# Sequence variation at an antibody interface with a zinc-ribbon 15 domain-containing protein

## The covered surface

The surface that the antibody Fv covered on its target, a zinc-ribbon 15 domain-containing protein, consisted mainly of β-strands, bordered by a hydrophobic stretch and a helix bearing basic side chains.

Target sequence: MIFIGSIAQGQKDLGFIQTLICKKCGRYSSVSVFMVYTYFSFFFIPLFKWGKKYYAVSNCCQTTFSIPDEIGKAIARGEAVTLREDDLEIVGTSVSYAHCPDCGFLLSSEYTYCPKCGRKL

Starting design: VH: EVQLVQSGAEVKKPGASVKVSCKASGYTFTKHDIHWVRQAPGQGLEWIGGIDLEDDITIYRRKFQGRVTMTADTSTSTVYMELSSLRSEDTAVYYCAREDTGALGYWGQGTLVTVSS VL: DVQVTQSPSSLSASVGDRVTITCRSSQSSSGFIGKDYLSWYLHKPGKAPQLLIYEASNRLSGVPDRFSGSGSGTDFTLTISSLQPEDFATYYCMQDYYARFTFGQGTKVEIK

This is the structural model for those sequences.
């Protein structure tokens, strides 16, 4: 069966930058805020989008934080917003991806075996 | 069959305002952002601003901040752009366009706005 | 402010020629998910602009395969592999940066 639909992600950089002490690494740095959305394409034509989520990314360690949707929308509208520490929740950060010593495949911290070559980690 | 149909040509005097409409059909109106782009005679394309219809968020080019307002009427699937304090350099063809993934995929036919004394 | 500059501003070409137009932005549009939000448009007088290429290299459905986009970061190229009579027009690139769109100044492709 040939399915000619696909699901992909798009983004909008909101142009919001705030200096703060990074919750993850403790350095004085800044975050930039992005909106990420999911869209469906059929026959390579984008048809609709959904699932808007807002993220802050630190410049010091590139840690991704989720932020509440209402705060993200306020930033998108250009309202005066100050992100607080409890507005930022660490999302899916893998502090380091190690490469498999045998095949070089990029590893996630939850792997017990290399998915490519099967080496026990 | 996505269509964007704009209101007719306008002639205005300096200092007046103009409100151009853009009626959308053929898709779920609130699921796509609408942007406005103009072209003055002998000039290139110039983005004015856009509206996120799902979340009612507007973003304007800084040059137009304070003179432009974008609104929508969901019941008629229509977006409006109002430009105030008109000057002769605002004479242009004004287009509405639907955004798809950071690009403008579908365009209205254009509305000529002429500002003259 | 983002600056988007096209080169050349105009060119003369014959049917069948390979045409290359460049677009250079002062700011990279590569973002959180690693996509380049740059698009290419064809514009003829009296008609609305027409989208050709989105996300730097994706050809819109229904656009002839002689049109191709390439590049990343700050430097992008539109190529027309074999110019056709209907391709004589003005071409624009547009960048999405900080949720604002910026058009290049345009490139007029004229018949020689």
């Amino acid at each position: 069966m040939i399915f000619i639909g696909s699901i992909a992600q798009g983004q909008k950089d909101l142009g919001f930058i705030q200096t703060l002490i990074c919750k993850k690494c403790g350095r004085y740095s800044s975050v930039s805020v992005f909106m990420v959305y999911t869209y469906f394409s059929f026959f390579f034509i984008p048809l609709f989008k959904w699932g808007k989520k807002y993220y802050a990314v630190s410049n010091c360690c590139q840690t991704t934080f989720s932020i509440p949707d209402e705060i993200g929308k306020a930033i998108a509208r250009g309202e005066a917003v100050t992100l607080r520490e409890d507005d930022l929740e660490i999302v899916g950060t893998s502090v380091s991806y190690a490469h498999c010593p045998d095949c070089g495949f990029l590893l996630s911290s939850e792997y017990t075996y290399c998915p490519k070559c099967g080496r026990k980690l | 069959e996505v269509q964007l149909v704009q209101s007719g040509a306008e002639v205005k005097k300096p200092g007046a305002s103009v409100k151009v409409s853009c009626k959308a059909s053929g898709y779920t109106f609130t699921k796509h952002d609408i942007h406005w782009v103009r072209q003055a005679p002998g000039q290139g394309l110039e983005w004015i601003g856009g509206i996120d219809l799902e979340d009612d968020i507007t973003i304007y080019r800084r040059k137009f901040q304070g003179r432009v307002t974008m609104t929508a009427d969901t019941s008629t699937s229509t977006v409006y752009m109002e430009l105030s304090s008109l000057r002769s350099e605002d004479t242009a063809v004004y287009y509405c366009a639907r955004e798809d993934t950071g690009a403008l995929g579908y365009w209205g036919q254009g509305t000529l706005v002429t500002v003259s004394s | 402010d983002v600056q988007v500059t096209q080169s050349p501003s105009s060119l003369s070409a014959s049917v069948g020629d390979r045409v290359t137009i460049t677009c250079r932005s002062s700011q990279s549009s590569s973002g959180f998910i690693g996509k380049d939000y740059l698009s290419w448009y064809l514009h003829k007088p009296g008609k609305a602009p027409q989208l050709l290429i989105y996300e730097a290299s994706n050809r819109l459905s229904g656009v002839p395969d002689r049109f191709s986009g390439s590049g990343s970061g700050t430097d992008f190229t539109l190529t027309i592999s074999s110019l056709q009579p209907e391709d004589f027009a003005t071409y624009y690139c547009m960048q999405d940066y900080y949720a604002r769109f910026t058009f290049g100044q345009g490139t007029k492709v004229e018949i020689k």

All structures and outcomes described here were predicted computationally, and none was checked by experiment. Residues are numbered sequentially along each chain, not by an antibody scheme. Binder residues carry the prefix VH or VL, and unprefixed residues belong to the target.

In the starting design, CDR-L1 ran along Q9 to Q11 and covered a nonpolar patch around F34, V36 and V57. CDR-L3 met K12 to G15, CDR-H3 reached K12, Y39 and P46, and the acidic CDR-H2 faced K52 and the helix.

## The basic patch, the strand face and the Y39–P46 surface

The first candidate combined VH D52Y, VH E54D and VL F32S. Both original acids formed salt bridges with K52, while VL F32 lay against F34, V36, Y55, V57 and T64 and made a backbone hydrogen bond to Q11. Taken as a whole, this variant was predicted to bind far less tightly than the starting design, which remained the running best. It could not be placed reliably on the target. Losing a charge and a well-packed ring could each have been costly, but their effects were not separable.

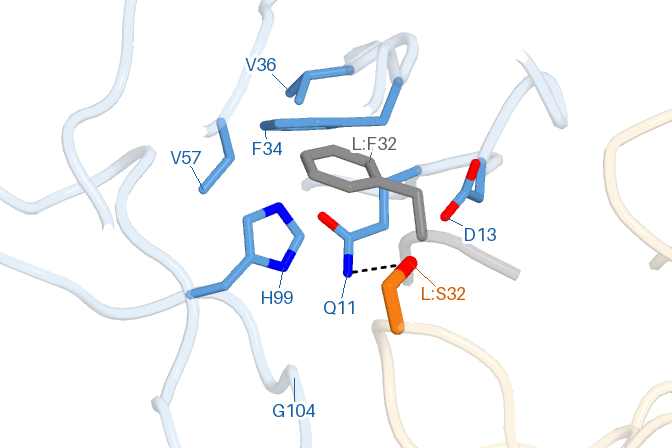
VL F32S is shown near Q11, F34, V36 and V57, with the old side chain gray, the new one orange and target residues blue. These views use one predicted model apiece and draw its polar contacts as dashes; the text follows the consensus of the predictions, so the two can differ.

VH T101V altered a CDR-H3 threonine that rested against Y39 and P46. For predicted binding, the edit was beneficial, and it entered the running best. Valine kept both contacts, although VL F32 lost touch with Y55. Replacing a hydroxyl with a methyl preserved the branched shape and probably suited the nonpolar faces of the two target rings.

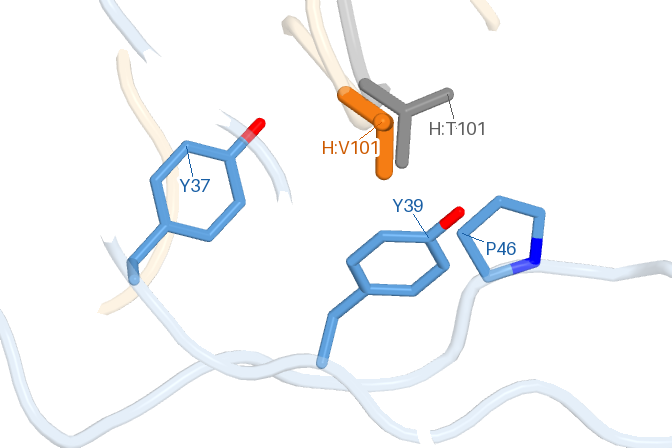
VH T101V is shown with the target's Y37, Y39 and P46.

VH G102W replaced the adjacent glycine, which only grazed K12 and the target's Y37. The variant was predicted to bind far worse than the running best and was set aside. No dependable binding arrangement emerged. There may have been no room for an indole, or the loop may have needed the backbone freedom of glycine.

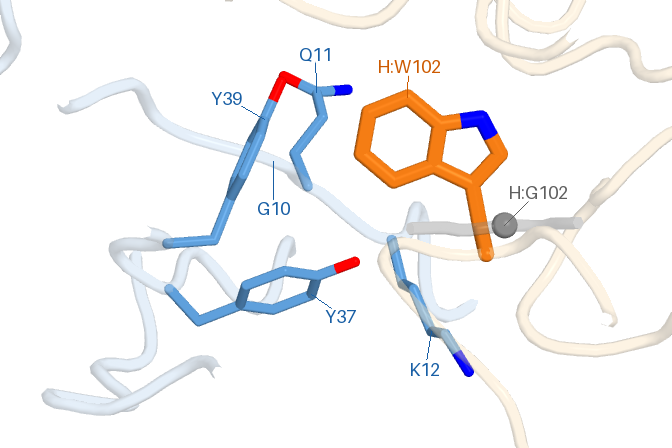
VH G102W is shown with the target's Q11, K12, Y37 and Y39.

VL F32R changed the phenylalanine that now contacted F34, V36, V57 and L106 and bonded to Q11 through its backbone. The computed outcome was a loss of binding, so phenylalanine stayed. Arginine retained the backbone bond and reached F34 and V57, but not V36 or L106; elsewhere, VH D100 gained contact with P46. A flexible, charged side chain probably covered this nonpolar patch less well than a flat ring.

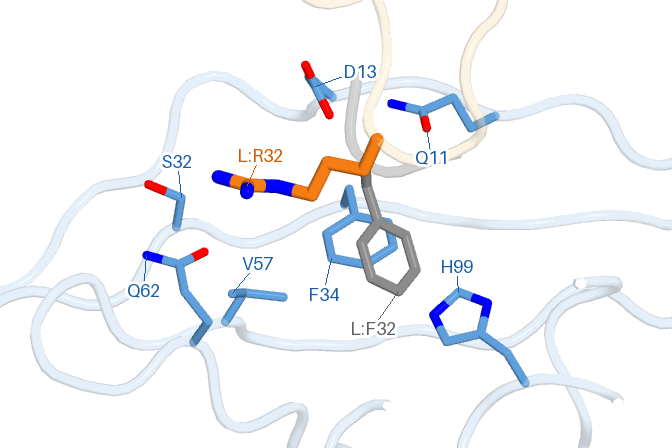
VL F32R is shown with Q11, D13, F34 and V57.

VH V101Q exchanged the valine lying against Y39 and P46 for a longer, polar residue. Per the model, the edit probably lowered affinity sharply, and valine was retained. Glutamine only brushed Y39 and F44, and the binder shifted. New contacts included a salt bridge from VH D33 to K12, but VH D52 and VH E54 lost theirs to K52. A poor local fit thus seemed to disturb another loop as well.

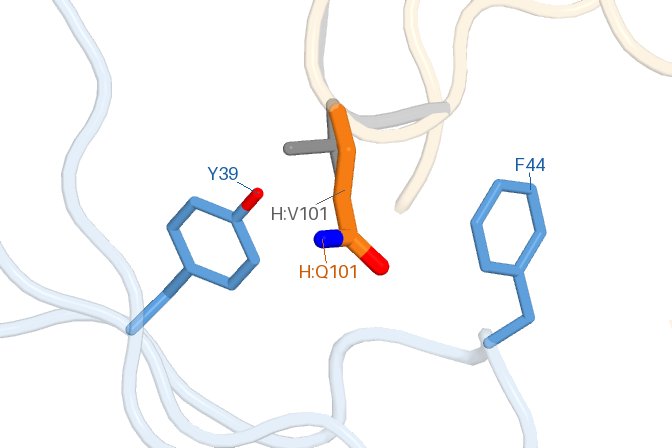
VH V101Q is shown near Y39 and F44, with the old binder laid onto the new pose.

## The Q9–D13 strand and its surroundings

VL I33N replaced a CDR-L1 isoleucine that lay along Q9, G10 and Q11 and made a backbone hydrogen bond to Q11. Taken alone, the variant was expected to bind much less tightly than the running best, and it was dropped. Asparagine kept only a marginal contact with Q9. VL F32 gained contact with Q11 but left L106, VL Y54 left P46, and VL E55 lost its hydrogen bond to Y39. The nonpolar bulk of isoleucine may have helped seat VL as a whole.

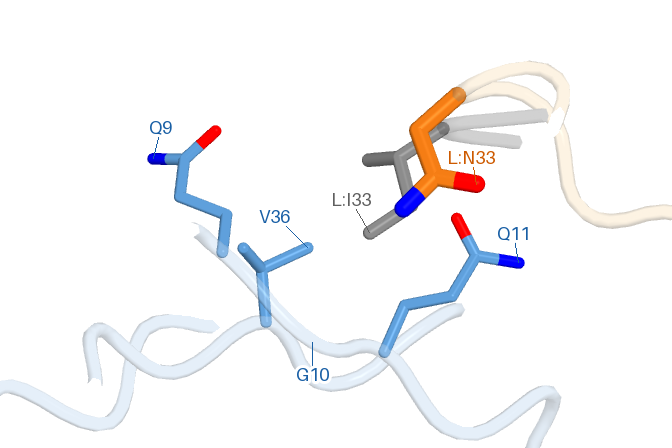
VL I33N is shown with Q9, G10, Q11 and V36.

The next candidate carried VH D56E, VH V101Y and VH Y106F. The valine contacted Y39 and P46, whereas the aspartate and tyrosine only skimmed R77 and I45, respectively. For modelled binding, the combination was strongly detrimental and was not kept. Its placement on the target was uncertain. A large ring in place of valine was a plausible cause, although the two conservative edits could not be excluded.

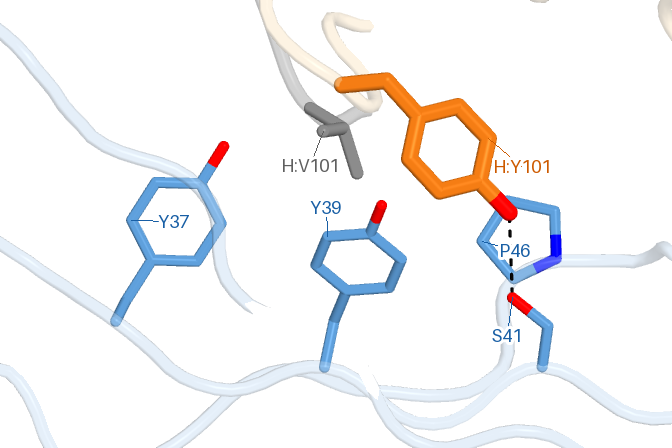
VH V101Y is shown with the target's Y37, Y39, S41 and P46.

VL G31R added a side chain to a CDR-L1 position that scarcely reached Q11 and F34. The variant was predicted to bind better and became the running best. Arginine formed a salt bridge with D13, a hydrogen bond to S32 and a backbone bond to Q11, and it leaned against F34. Neighbouring VL F32 regained Y55 while losing its own backbone bond to Q11. The gain probably came from a side chain long enough to cross nonpolar surface and reach a complementary charge.

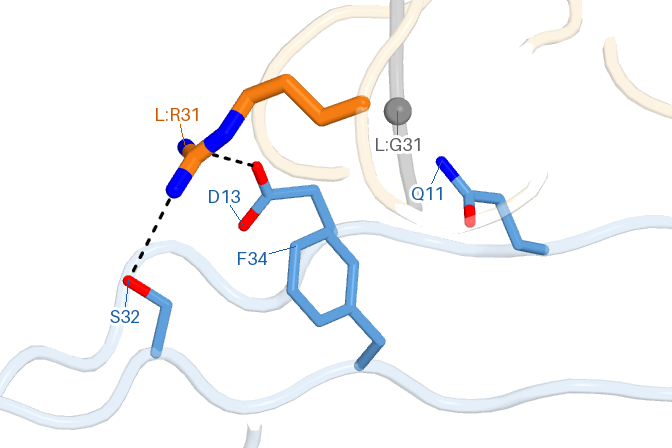
VL G31R is shown with Q11, D13, S32 and F34.

VL R31P then replaced that arginine, with its contacts to Q11, D13, S32 and F34. The predicted outcome was a large loss of binding, and arginine was kept. The model offered no trustworthy complex. Proline cannot supply the salt bridge and lacks a backbone NH, and its ring may also have distorted the loop.

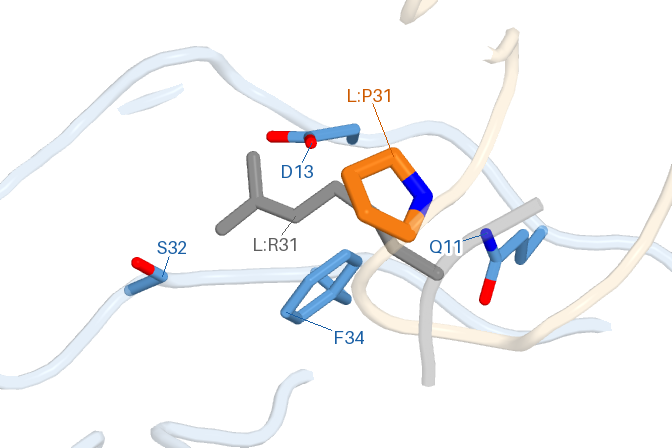
VL R31P is shown near Q11, D13, S32 and F34, with the variant laid onto the earlier design's pose.

## The target lysines and the I45–P46 edge

VL Y37E, VL D96F and VL F101L were introduced together. VL Y37 lay against Q11 and hydrogen-bonded to its backbone, VL D96 formed a salt bridge with K12, and VL F101 lightly touched that lysine. Per the model, these edits probably lowered affinity, and none was carried forward. The glutamate hardly reached Q11, the new phenylalanine contacted K12 without pairing its charge, and the leucine made no stable contact. VL K35 also lost its hydrogen bonds to Q9 and Y39. These losses apparently outweighed new backbone bonds to Q11 and D13 and a salt bridge from VH D33 to K12.

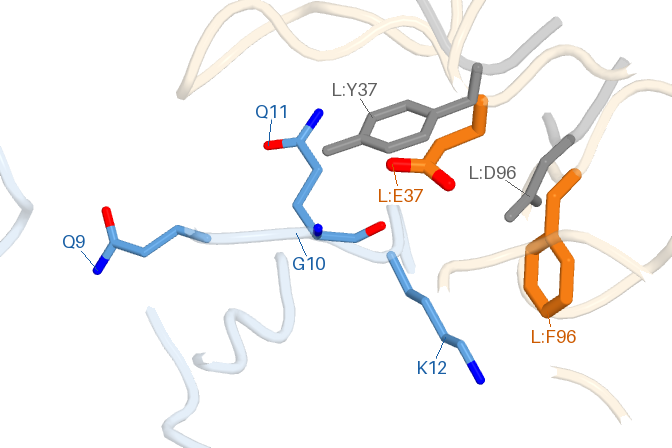
VL Y37E and VL D96F are shown with Q9, G10, Q11 and K12.

Another candidate joined VH D55K, VH D56F and VL F32I. VH D55 formed salt bridges with K52 and K73 and a backbone bond to R77, which VH D56 only grazed. VL F32 covered F34, V36, Y55, V57, T64 and L106. Taken together, the edits were predicted to leave binding far weaker than in the running best, and they were discarded. No reliable structure of the complex resulted. A lysine facing target lysines suggested repulsion, although the lost VL ring or the added VH ring could also have contributed.

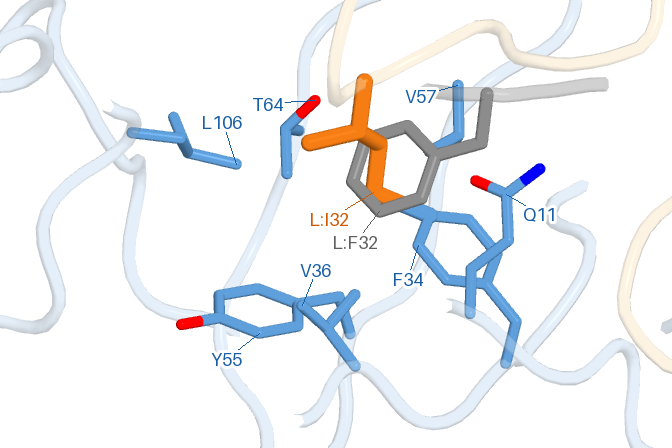
VL F32I is shown with F34, V36, Y55, V57, T64 and L106.

VH D100W enlarged a CDR-H3 residue that rested against P46. For predicted binding, the edit was neutral, and the running best kept aspartate. Tryptophan contacted I45 as well as P46. The contacts did not explain why this broader coverage brought no benefit.

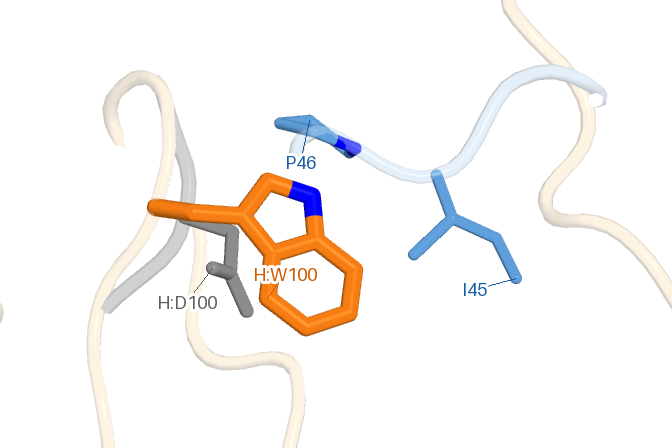
VH D100W is shown with I45 and P46.

## The Q11–G15 segment and adjoining surfaces

VL Y37Q, VL L60A and VL F101L formed the next candidate. The tyrosine contacted Q11 and bonded to its backbone, while VL L60 brushed F44 and P46 and VL F101 brushed K12. The variant was computed to bind worse and was not retained. Glutamine scarcely reached Q11, and the other new residues had no persistent target contact. VL Y98 gained a backbone bond with D13, but VL K35 again lost its bonds to Q9 and Y39. Looser anchoring of CDR-L1 was a possible cause, yet VL F101L had accompanied both edits of VL Y37, so neither position could be singled out.

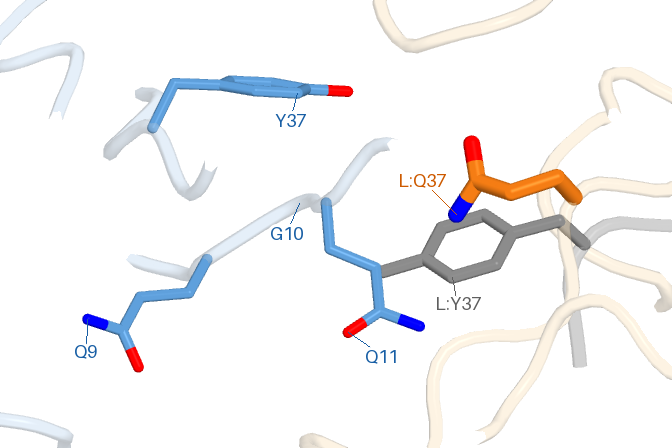
VL Y37Q is shown with the target's Q9, G10, Q11 and Y37.

VL Y98F removed the hydroxyl from a CDR-L3 tyrosine lying over D13 and G15. The modelled outcome was a loss of binding, and tyrosine stayed. The binder adopted a different pose, in which phenylalanine contacted Q11, K12, D13 and F34 and formed a backbone-to-backbone bond with D13. The wholly nonpolar ring may have favored another site at the expense of the overall fit.

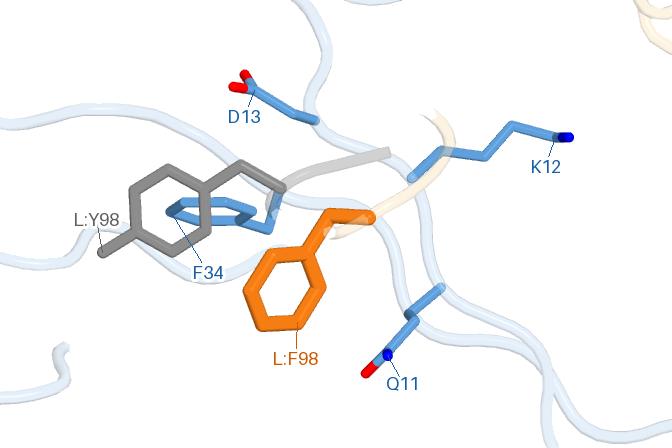
VL Y98F is shown near Q11, K12, D13 and F34, with the old binder laid onto the new pose.

VL Y98W substituted a larger ring for the same tyrosine over D13 and G15. Per the model, the edit probably left affinity about the same, and the running best was unchanged. Tryptophan preserved both contacts, suggesting that the site had room for a larger aromatic bearing a polar group but gained little from it.

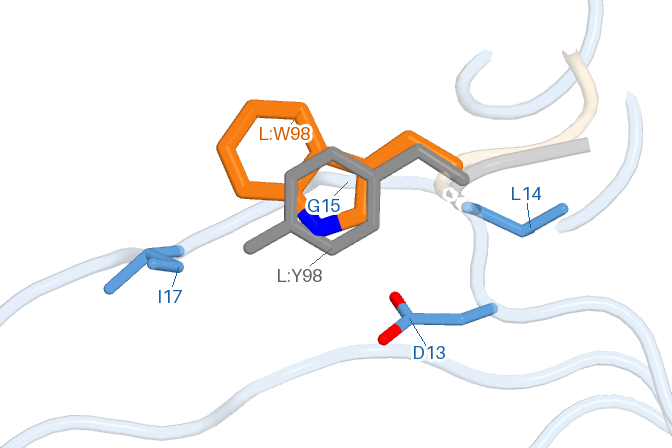
VL Y98W is shown with D13, L14, G15 and I17.

VL Y37N, VL Y98H and VL A99Y were then combined. VL Y37 contacted Q11 and bonded to its backbone, VL Y98 covered D13 and G15, and VL A99 shared a backbone hydrogen bond with D13. Taken as a whole, this variant was predicted to bind more tightly than the running best, which it replaced. Asparagine kept the bond to Q11, histidine took over the backbone bond with D13 and touched L14, and the new tyrosine lay against K12, L14 and A76. VH D56 and VH I59 engaged R77 and VL S29 bonded to Q11, although VL K35 lost its bond to Y39. Broader packing with the strand's hydrogen bonds preserved probably helped, but no single edit could be credited.

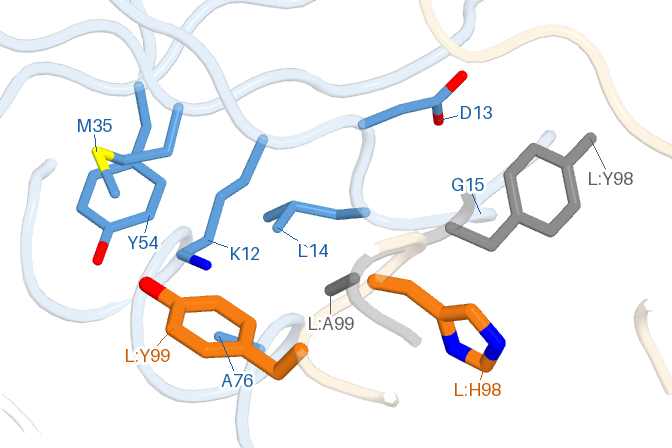
VL A99Y and VL Y98H are shown with K12, D13, L14, G15 and A76.

VH R98G, VL F32Y and VL R59N were made together. The VH and VL arginines only skimmed P46 and F44, respectively, whereas VL F32 covered F34, V36, Y55, V57, T64 and L106. For predicted binding, the combination was strongly detrimental and was not adopted. Tyrosine contacted just Q11, F34 and V57, and neither the glycine nor the asparagine held a steady contact. VH Y27 reached L47, but VL R31 lost D13 and F34, and VL S29 lost its bond to Q11. The added hydroxyl may have displaced CDR-L1, although removing either arginine could also have altered loop structure.

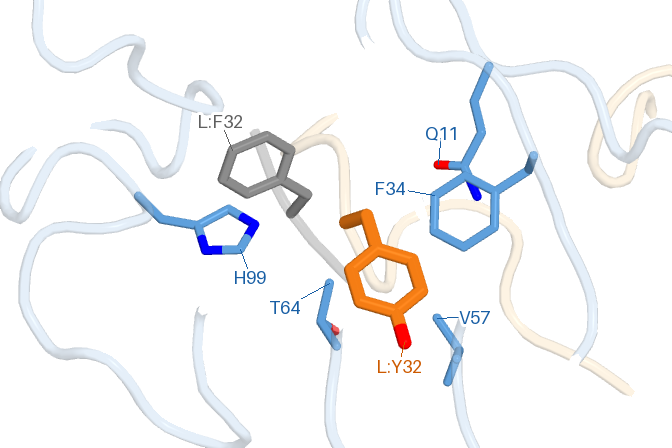
VL F32Y is shown near Q11, F34, V57 and T64, with the old binder laid onto the new pose.

## The interface as a whole

The best design overall carried VH T101V with VL G31R, VL Y37N, VL Y98H and VL A99Y. It was predicted to bind far better than the starting design, and its interface was modelled with confidence.

Final design: VH: EVQLVQSGAEVKKPGASVKVSCKASGYTFTKHDIHWVRQAPGQGLEWIGGIDLEDDITIYRRKFQGRVTMTADTSTSTVYMELSSLRSEDTAVYYCAREDVGALGYWGQGTLVTVSS VL: DVQVTQSPSSLSASVGDRVTITCRSSQSSSRFIGKDNLSWYLHKPGKAPQLLIYEASNRLSGVPDRFSGSGSGTDFTLTISSLQPEDFATYYCMQDYHYRFTFGQGTKVEIK

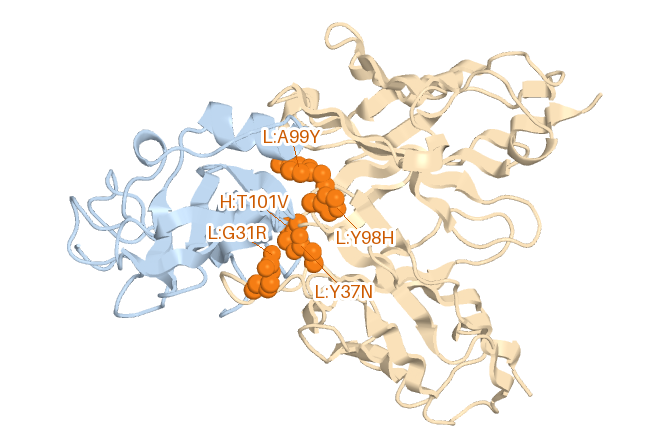
The final complex is shown with the target pale blue, the binder pale orange and the side chains that differ from the start as orange spheres.

The predictions favored three nonpolar anchors: phenylalanine at VL 32 on the patch around F34, isoleucine at VL 33 along Q9 to Q11, and a compact valine at VH 101 against Y39 and P46. Arginine at VL 31 complemented D13. The basic sites were met by acids, with VH D52, VH E54 and VH D55 around K52 and K73, and VH E99 and VL D96 at K12, although none of these was varied alone. Along Q11 to L14, the favored combination was a hydrogen-bonding asparagine at VL 37, a polar aromatic at VL 98 and a tyrosine at VL 99 reaching the helix.

The predictions argued against arginine at VL 32, polar amides at VL 33 or VH 101, proline at VL 31, phenylalanine at VL 98 and a bulky replacement for VH G102. With less certainty, because the edits came in combinations, they also disfavored other replacements of VL F32 and removal of the acids facing the target's lysines.